# Side-chain changes in a minibinder against a DUF3788 protein

The starting design was a 72-residue helical minibinder directed at a bacterial DUF3788 domain-containing protein.

Target sequence: MTTENPERLIDKTETPTPERIEKHVGKRNYALWRALEEEIARRYPGVFEPDWLYGGKKHGWSLRYKKNRSFCTLIPEKNRFALCIVFGVEEQAKVETIKEELQPIVREQYDAAAVYHDGKWLLLGVSNKADLKDVLALLAIKRSPKIIK

Starting binder sequence: MSEEAKEMLEELFDEYVDLFDYYKANGRPDEFFEMLIREMYQLADRLDEDDRDDFIEWAIFLIFELMRDVRQ

The two are predicted to dock like this:
């Protein structure tokens, strides 16, 4: 038996609804998911039109934020959710300037993230407000927010 | 990404998932990824330029997810 990814939403026939996402990730984690979506909309008004993409019966459904290039992708998982951010070479240099402000575990995950075709593929779990703060800081590297708190 | 490109991508990854498990279990994941990447580019060539780039970007993300699975 092979090691499997966290349980994903894999039913191809139904794009995830808020109710399905909440049931799957859990109420607390869904509040973080909604907070992230709301903060992205606040910081980048009118920029993204998030799109649900089905990636086959192993990966399942993901919600992708993209303008010209990928901004981030939210992945519902059993009792959590993950966020993928891909940093290009110039963005990686910018991340280095803020690394000391990130939680140690996030720095470790960033440093360990795989590099393919010069892109660094960071996958982070989000389970608390500190994680959300770090995610938003990392997303600001990819695109300067219009509004900063 | 157009609906046509989404359907092509969904079929590609649904079709190859059982094959992935076979190659992984037999210690041959590199052969699987070579096949998948080749097929991905062949499909991408059938799309217009905007869809092609978007399809490839998303497919690479999904290939990366499978590569993570191999490392686990």
């Amino acid at each position: 038996m092979t090691t499997e990814n966290p349980e994903r939403l894999i039913d191809k026939t139904e794009t995830p609804t808020p109710e399905r996402i909440e049931k799957h990730v859990g109420k607390r984690n869904y509040a973080l998911w909604r907070a992230l979506e709301e903060e992205i909309a606040r910081r980048y008004p009118g920029v993204f039109e998030p799109d649900w993409l089905y990636g086959g019966k192993k990966h399942g459904w993901s919600l992708r934020y993209k303008k010209n290039r990928s901004f981030c992708t939210l992945i519902p998982e059993k009792n959590r959710f993950a966020l993928c951010i891909v940093f290009g070479v110039e963005e990686q240099a910018k991340v280095e300037t803020i690394k000391e402000e990130l939680q140690p575990i996030v720095r470790e995950q960033y440093d360990a993230a795989a590099v393919y075709h010069d892109g660094k593929w960071l996958l982070l779990g989000v389970s608390n407000k500190a994680d959300l703060k770090d995610v938003l800081a990392l997303l600001a590297i990819k695109r300067s927010p219009k509004i900063i708190k | 990404m157009s609906e046509e490109a989404k359907e092509m991508l969904e079929e590609l990854f649904d079709e190859y998932v059982d094959l992935f498990d076979y190659y992984k279990a037999n210690g041959r994941p590199d052969e699987f990824f070579e096949m998948l990447i080749r097929e991905m580019y062949q499909l991408a060539d059938r799309l217009d330029e905007d869809d092609r780039d978007d399809f490839i970007e998303w497919a690479i993300f999904l290939i990366f997810e499978l590569m993570r699975d191999v490392r686990q």

The binder's first and third helices lay against the target's strands and adjoining loops. Helix 1 ran past target residues Asp51 to Lys58. On helix 3, Trp58 rested on the target's Leu53, Ser62, Arg64 and Thr73, while Ile60, Phe61 and Phe64 gathered around the target's Trp121. All structures, and all judgments of whether a change helped, hurt or preserved binding, were computed rather than measured.

## R68A

The R68A form of the binder was predicted to grip the target about as tightly as the starting design. Arg68, on helix 3, had only grazed the target's Leu123, and alanine made no lasting contact, so the long side chain appeared dispensable.

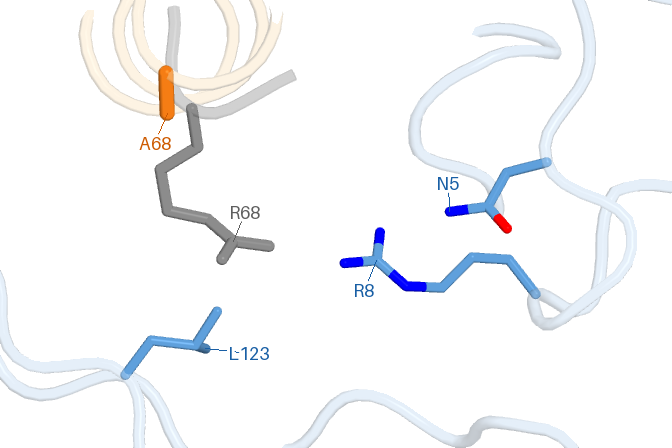
R68A near target Asn5, Arg8 and Leu123, with the old side chain in gray, the new one in orange and target residues in blue. Each close-up shows one of several predicted models, with close polar atoms joined by dashes; the text counts only contacts that most of the models share.

## D18Y

With D18Y, the binder was expected to bind about as strongly as before. Asp18, on helix 1, had merely brushed the target's Lys57, and the larger tyrosine found no steady partner.

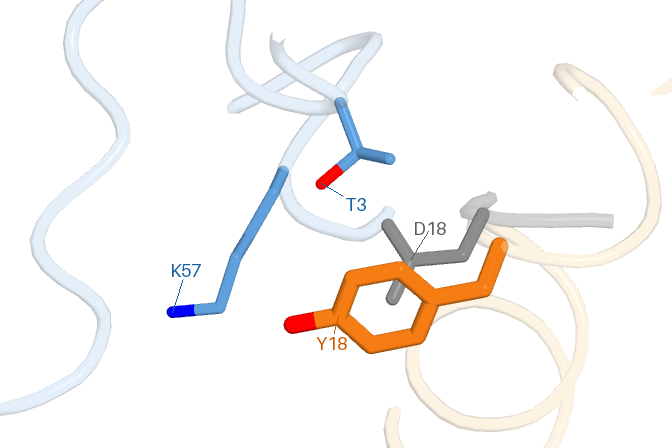
D18Y with target Thr3 and Lys57.

## D14F

The computed effect of D14F was to reduce binding. Asp14, on helix 1, had formed a salt bridge with the target's Lys12, lain against Gly56 and hydrogen-bonded to the backbone of Lys57. Phenylalanine kept none of this, probably because its ring cannot replace a carboxylate's polar interactions.

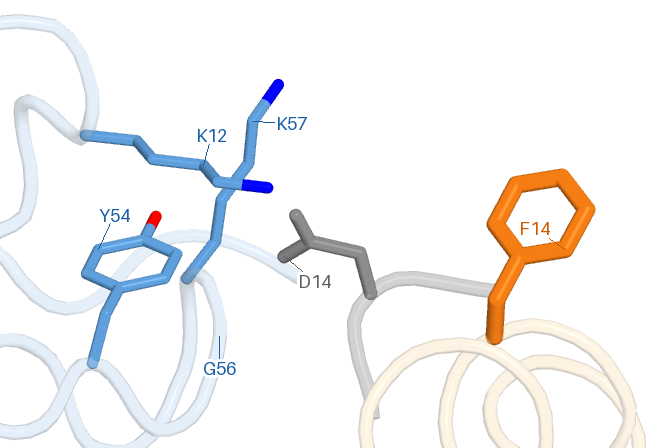
D14F with target Lys12, Tyr54, Gly56 and Lys57.

## L66E

The L66E candidate was predicted to hold the target less tightly. Leu66, on helix 3, had rested against the target's Lys58. Glutamate added a salt bridge to that lysine and a hydrogen bond to target His59, but the binder's Phe20 and Asp69 lost their hold on Lys58. The new charge may have displaced existing partners.

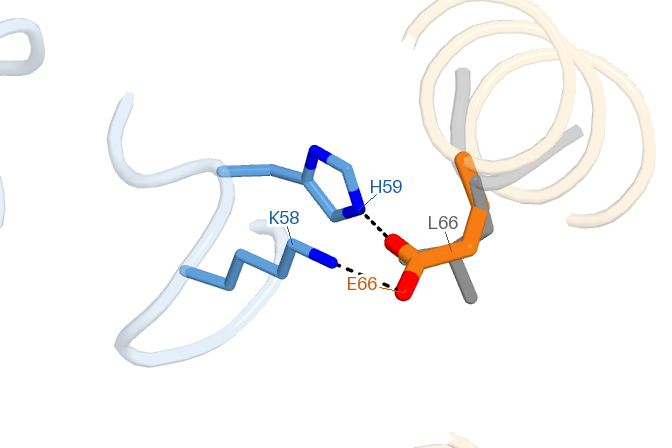
L66E with target Lys58 and His59.

## L62E

Given L62E, the binder was expected to bind far less strongly. Leu62, on helix 3, had sat against the target's Gly55 and His59. With glutamate, no reliable bound arrangement emerged, plausibly because burying a charge in this close-fitting spot is costly.

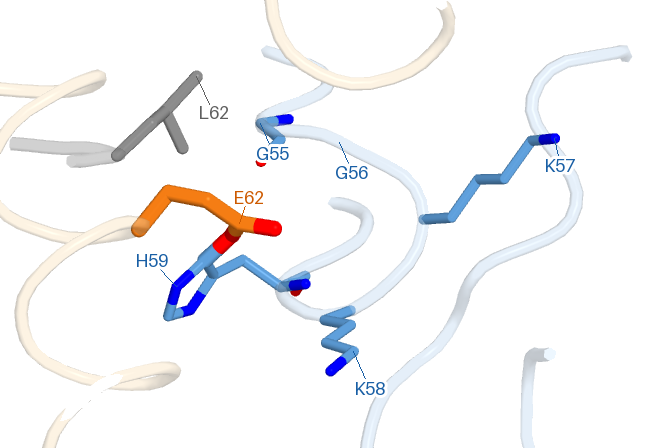
L62E beside the target stretch from Gly55 to His59.

## K24R

K24R left predicted binding essentially as it was. Neither lysine nor arginine at this helix 1 position engaged the target steadily, and the charge was conserved.

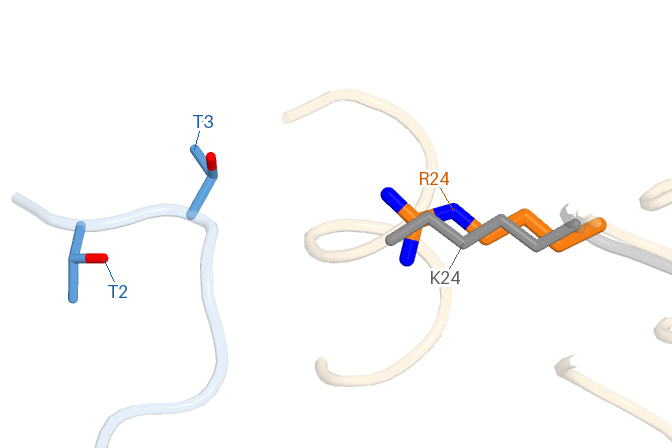
K24R with target Thr2 and Thr3.

## K6F

The K6F form was predicted to grip the target far less tightly. Lys6, on helix 1, had paired with the target's Asp51 and leaned on Leu53. With phenylalanine, the binder could not be placed with confidence, suggesting that an uncharged ring is a poor neighbor for that aspartate.

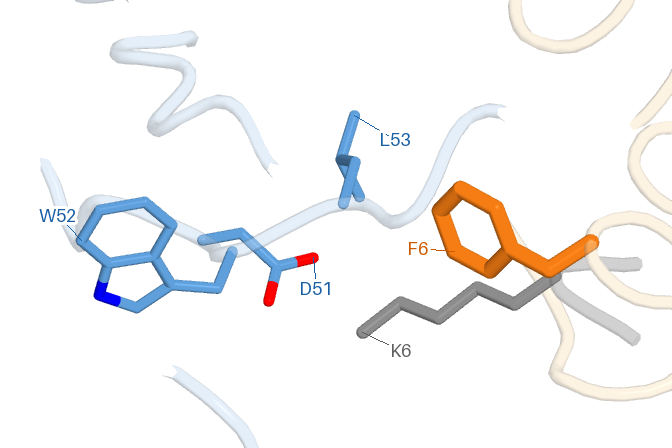
K6F with target Asp51, Trp52 and Leu53.

## R71H

A binder carrying R71H was expected to bind about equally well. At this position near the end of helix 3, neither arginine nor histidine maintained contact with the target.

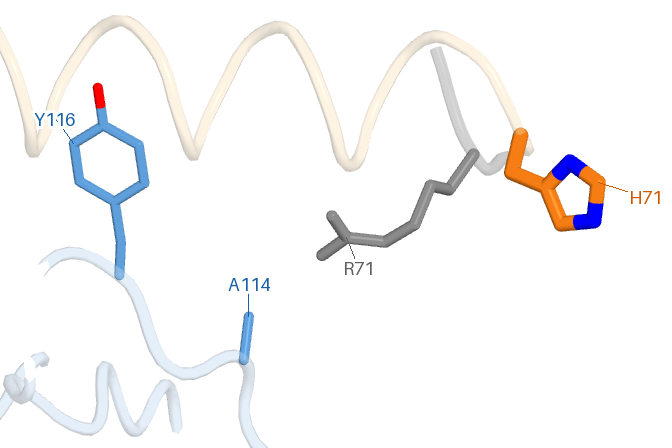
R71H with target Ala114 and Tyr116.

## D18S

D18S made little difference to computed binding. Serine gave up the aspartate's faint contact with the target's Lys57, and the binder's Val17 also left that lysine. As with tyrosine, position 18 seemed tolerant, and the starting design remained the best design so far.

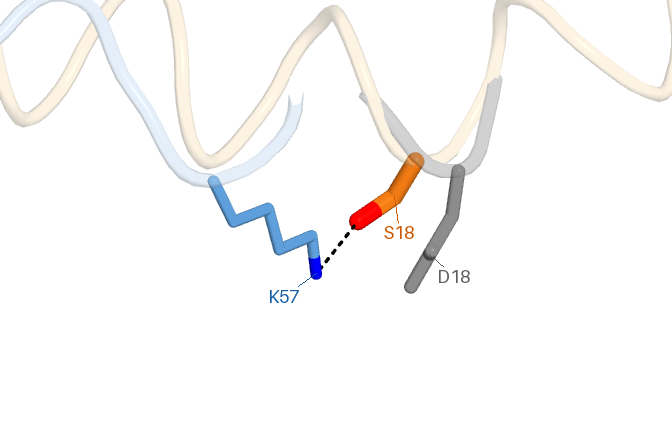
D18S with target Lys57.

## E65L

The E65L candidate was predicted to grip the target more tightly. Glu65, on helix 3, had formed a salt bridge with the target's Arg8 and rested against His59. Leucine surrendered the bridge but kept the His59 contact, and a nonpolar side chain may be easier to bury there. Elsewhere, the binder's Glu57 gained a salt bridge to target Lys66, while its Lys6 loosened from target Asp51 and Leu53. E65L was carried forward in the new best design so far.

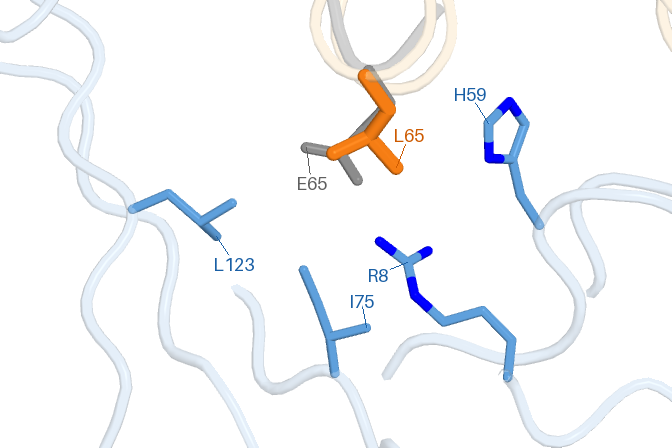
E65L with target Arg8, His59, Ile75 and Leu123.

## D69I

With D69I added, the binder was expected to bind less strongly than with E65L alone. Asp69, on helix 3, had hydrogen-bonded to the target's Asn5 and paired with Lys58. Isoleucine only skimmed both, and the loss of these polar interactions probably accounted for the decline.

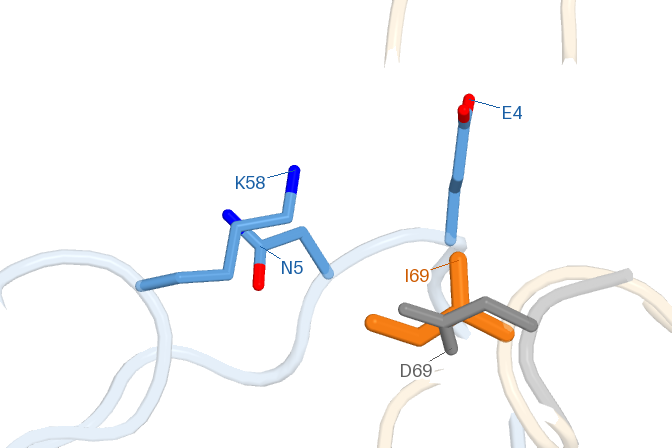
D69I with target Glu4, Asn5 and Lys58.

## M67V

M67V left modelled binding roughly unchanged. Met67, on helix 3, had lain against the target's Tyr116, which the shorter valine scarcely reached. That contact apparently contributed little.

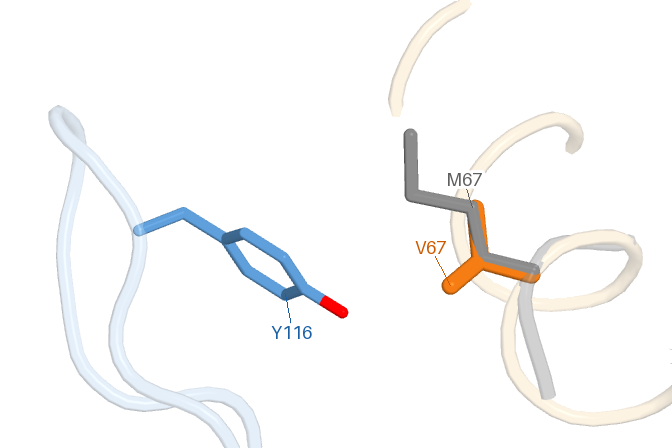
M67V with target Tyr116.

## D14E

The D14E form was predicted to hold the target less tightly. In the best design so far, Asp14 rested on the target's Lys57 and hydrogen-bonded to its backbone. Glutamate only grazed target Tyr54 and Gly56, and the binder's Asp18 lost a salt bridge it had by then formed with Lys57. Since the charge was preserved, side-chain length seemed to matter too.

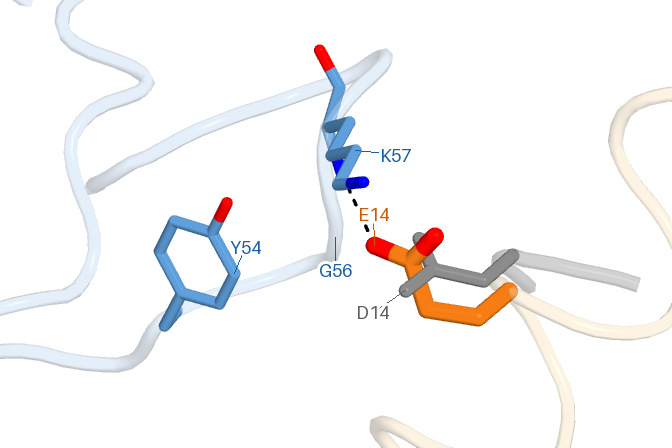
D14E with target Tyr54, Gly56 and Lys57.

## L9K

Given L9K, the binder was expected to bind far less strongly. Leu9, on helix 1, had nestled against the target's Leu53. Lysine yielded no dependable model of the complex, probably because it brought a charge into a hydrophobic contact.

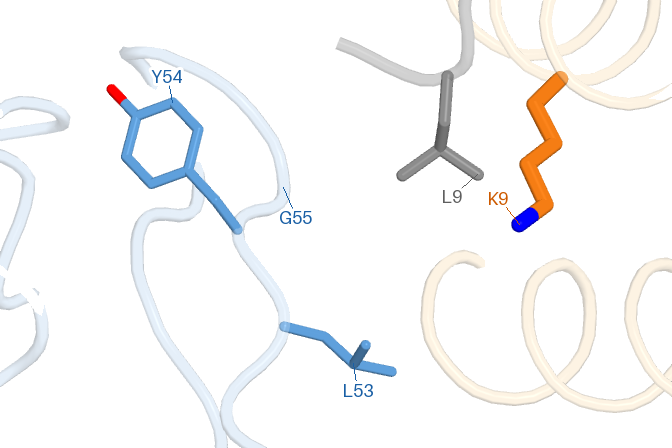
L9K with target Leu53, Tyr54 and Gly55.

## K6R

The computed effect of K6R was to boost binding. Lys6 by now hardly reached the target's Asp51, whereas arginine formed a salt bridge with it and hydrogen-bonded to the backbone of target Trp52. The longer reach and broad guanidinium group likely allowed both, although the binder's Asp54 also drew near the like-charged Asp51. K6R joined E65L in the best design so far.

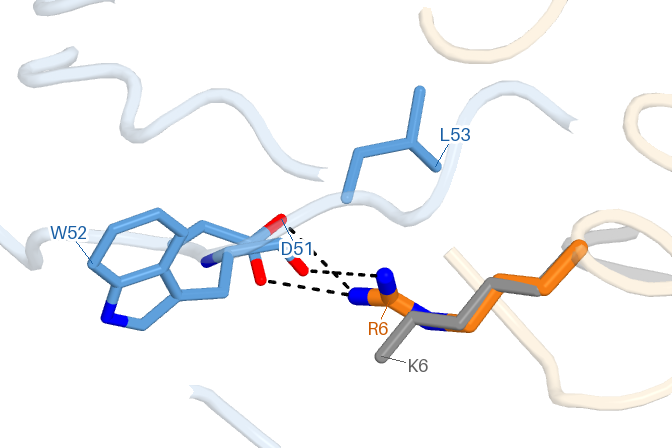
K6R with target Asp51, Trp52 and Leu53.

## L62V

The L62V candidate was predicted to grip the target far less tightly. Valine still touched the target's Gly55 and His59, so its own contacts did not explain the size of the loss. Elsewhere, the binder's Leu9 left target Leu53, and its Asp18 left target Lys57. Taken with L62E, this suggested that leucine's shape mattered as well as its nonpolar character.

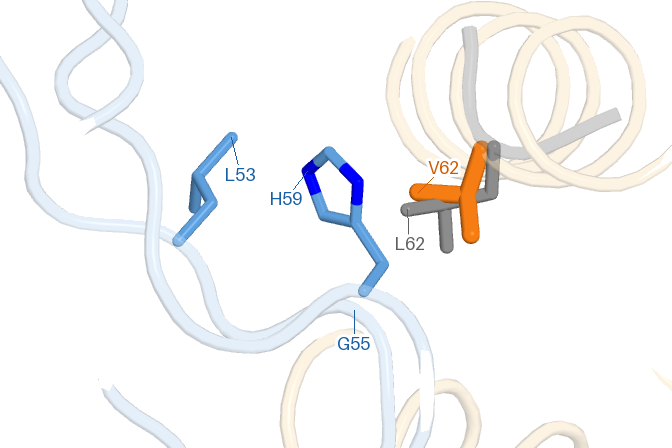
L62V with target Leu53, Gly55 and His59.

## M67R

With M67R, the binder was expected to bind about as strongly as the best design so far. Arginine lay against the target's Tyr116 as methionine had, its charge bringing no evident benefit, and the change was not kept.

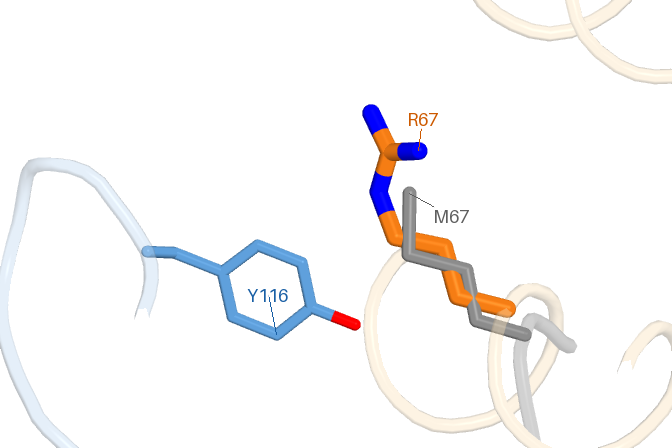
M67R with target Tyr116.

## The final design and the target's preferences

The best design overall carried E65L and K6R, and was predicted to bind far better than the starting design, with a confidently modelled interface.

Final binder sequence: MSEEAREMLEELFDEYVDLFDYYKANGRPDEFFEMLIREMYQLADRLDEDDRDDFIEWAIFLIFLLMRDVRQ

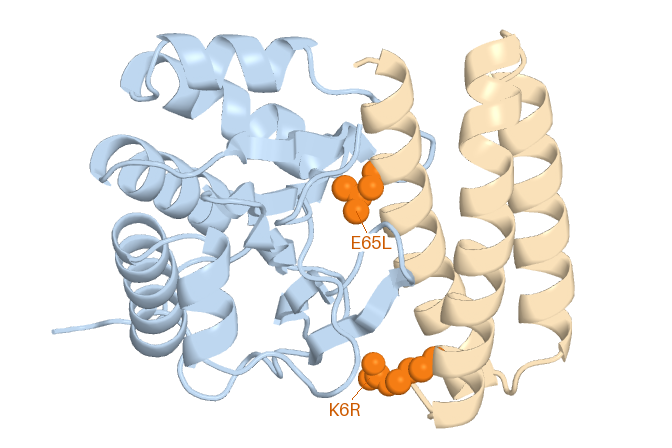
The final complex, with the target in pale blue, the binder in pale orange and the side chains that differ from the start as orange spheres.

The predictions favored a nonpolar center on the binder: Leu9 against the target's Leu53, Leu62 against Gly55 and His59, Leu65 against His59, and Leu66 against Lys58 and His59. The binder's Trp58 covered target Leu53, Ser62 and Arg64, and its Ile60, Phe61 and Phe64 surrounded target Trp121, although these positions were never varied.

Around that center, the predictions favored well-placed charges: arginine at binder position 6 for the target's Asp51 and Trp52 backbone, aspartate at 14 for the Lys57 backbone, and aspartate at 69 for Lys58. The binder's Asp54 and Glu57, also untested, paired with the target's Arg64 and Lys66. Binder positions 18, 24, 67, 68 and 71 tolerated the changes tried without gain.

The changes to avoid, by the same predictions, were lysine at 9, glutamate at 62 or 66, valine at 62, glutamate at 14, and hydrophobic replacements at 6, 14 or 69. A salt bridge was no guarantee of benefit, since modelled binding fell when position 66 gained one and rose when position 65 gave one up.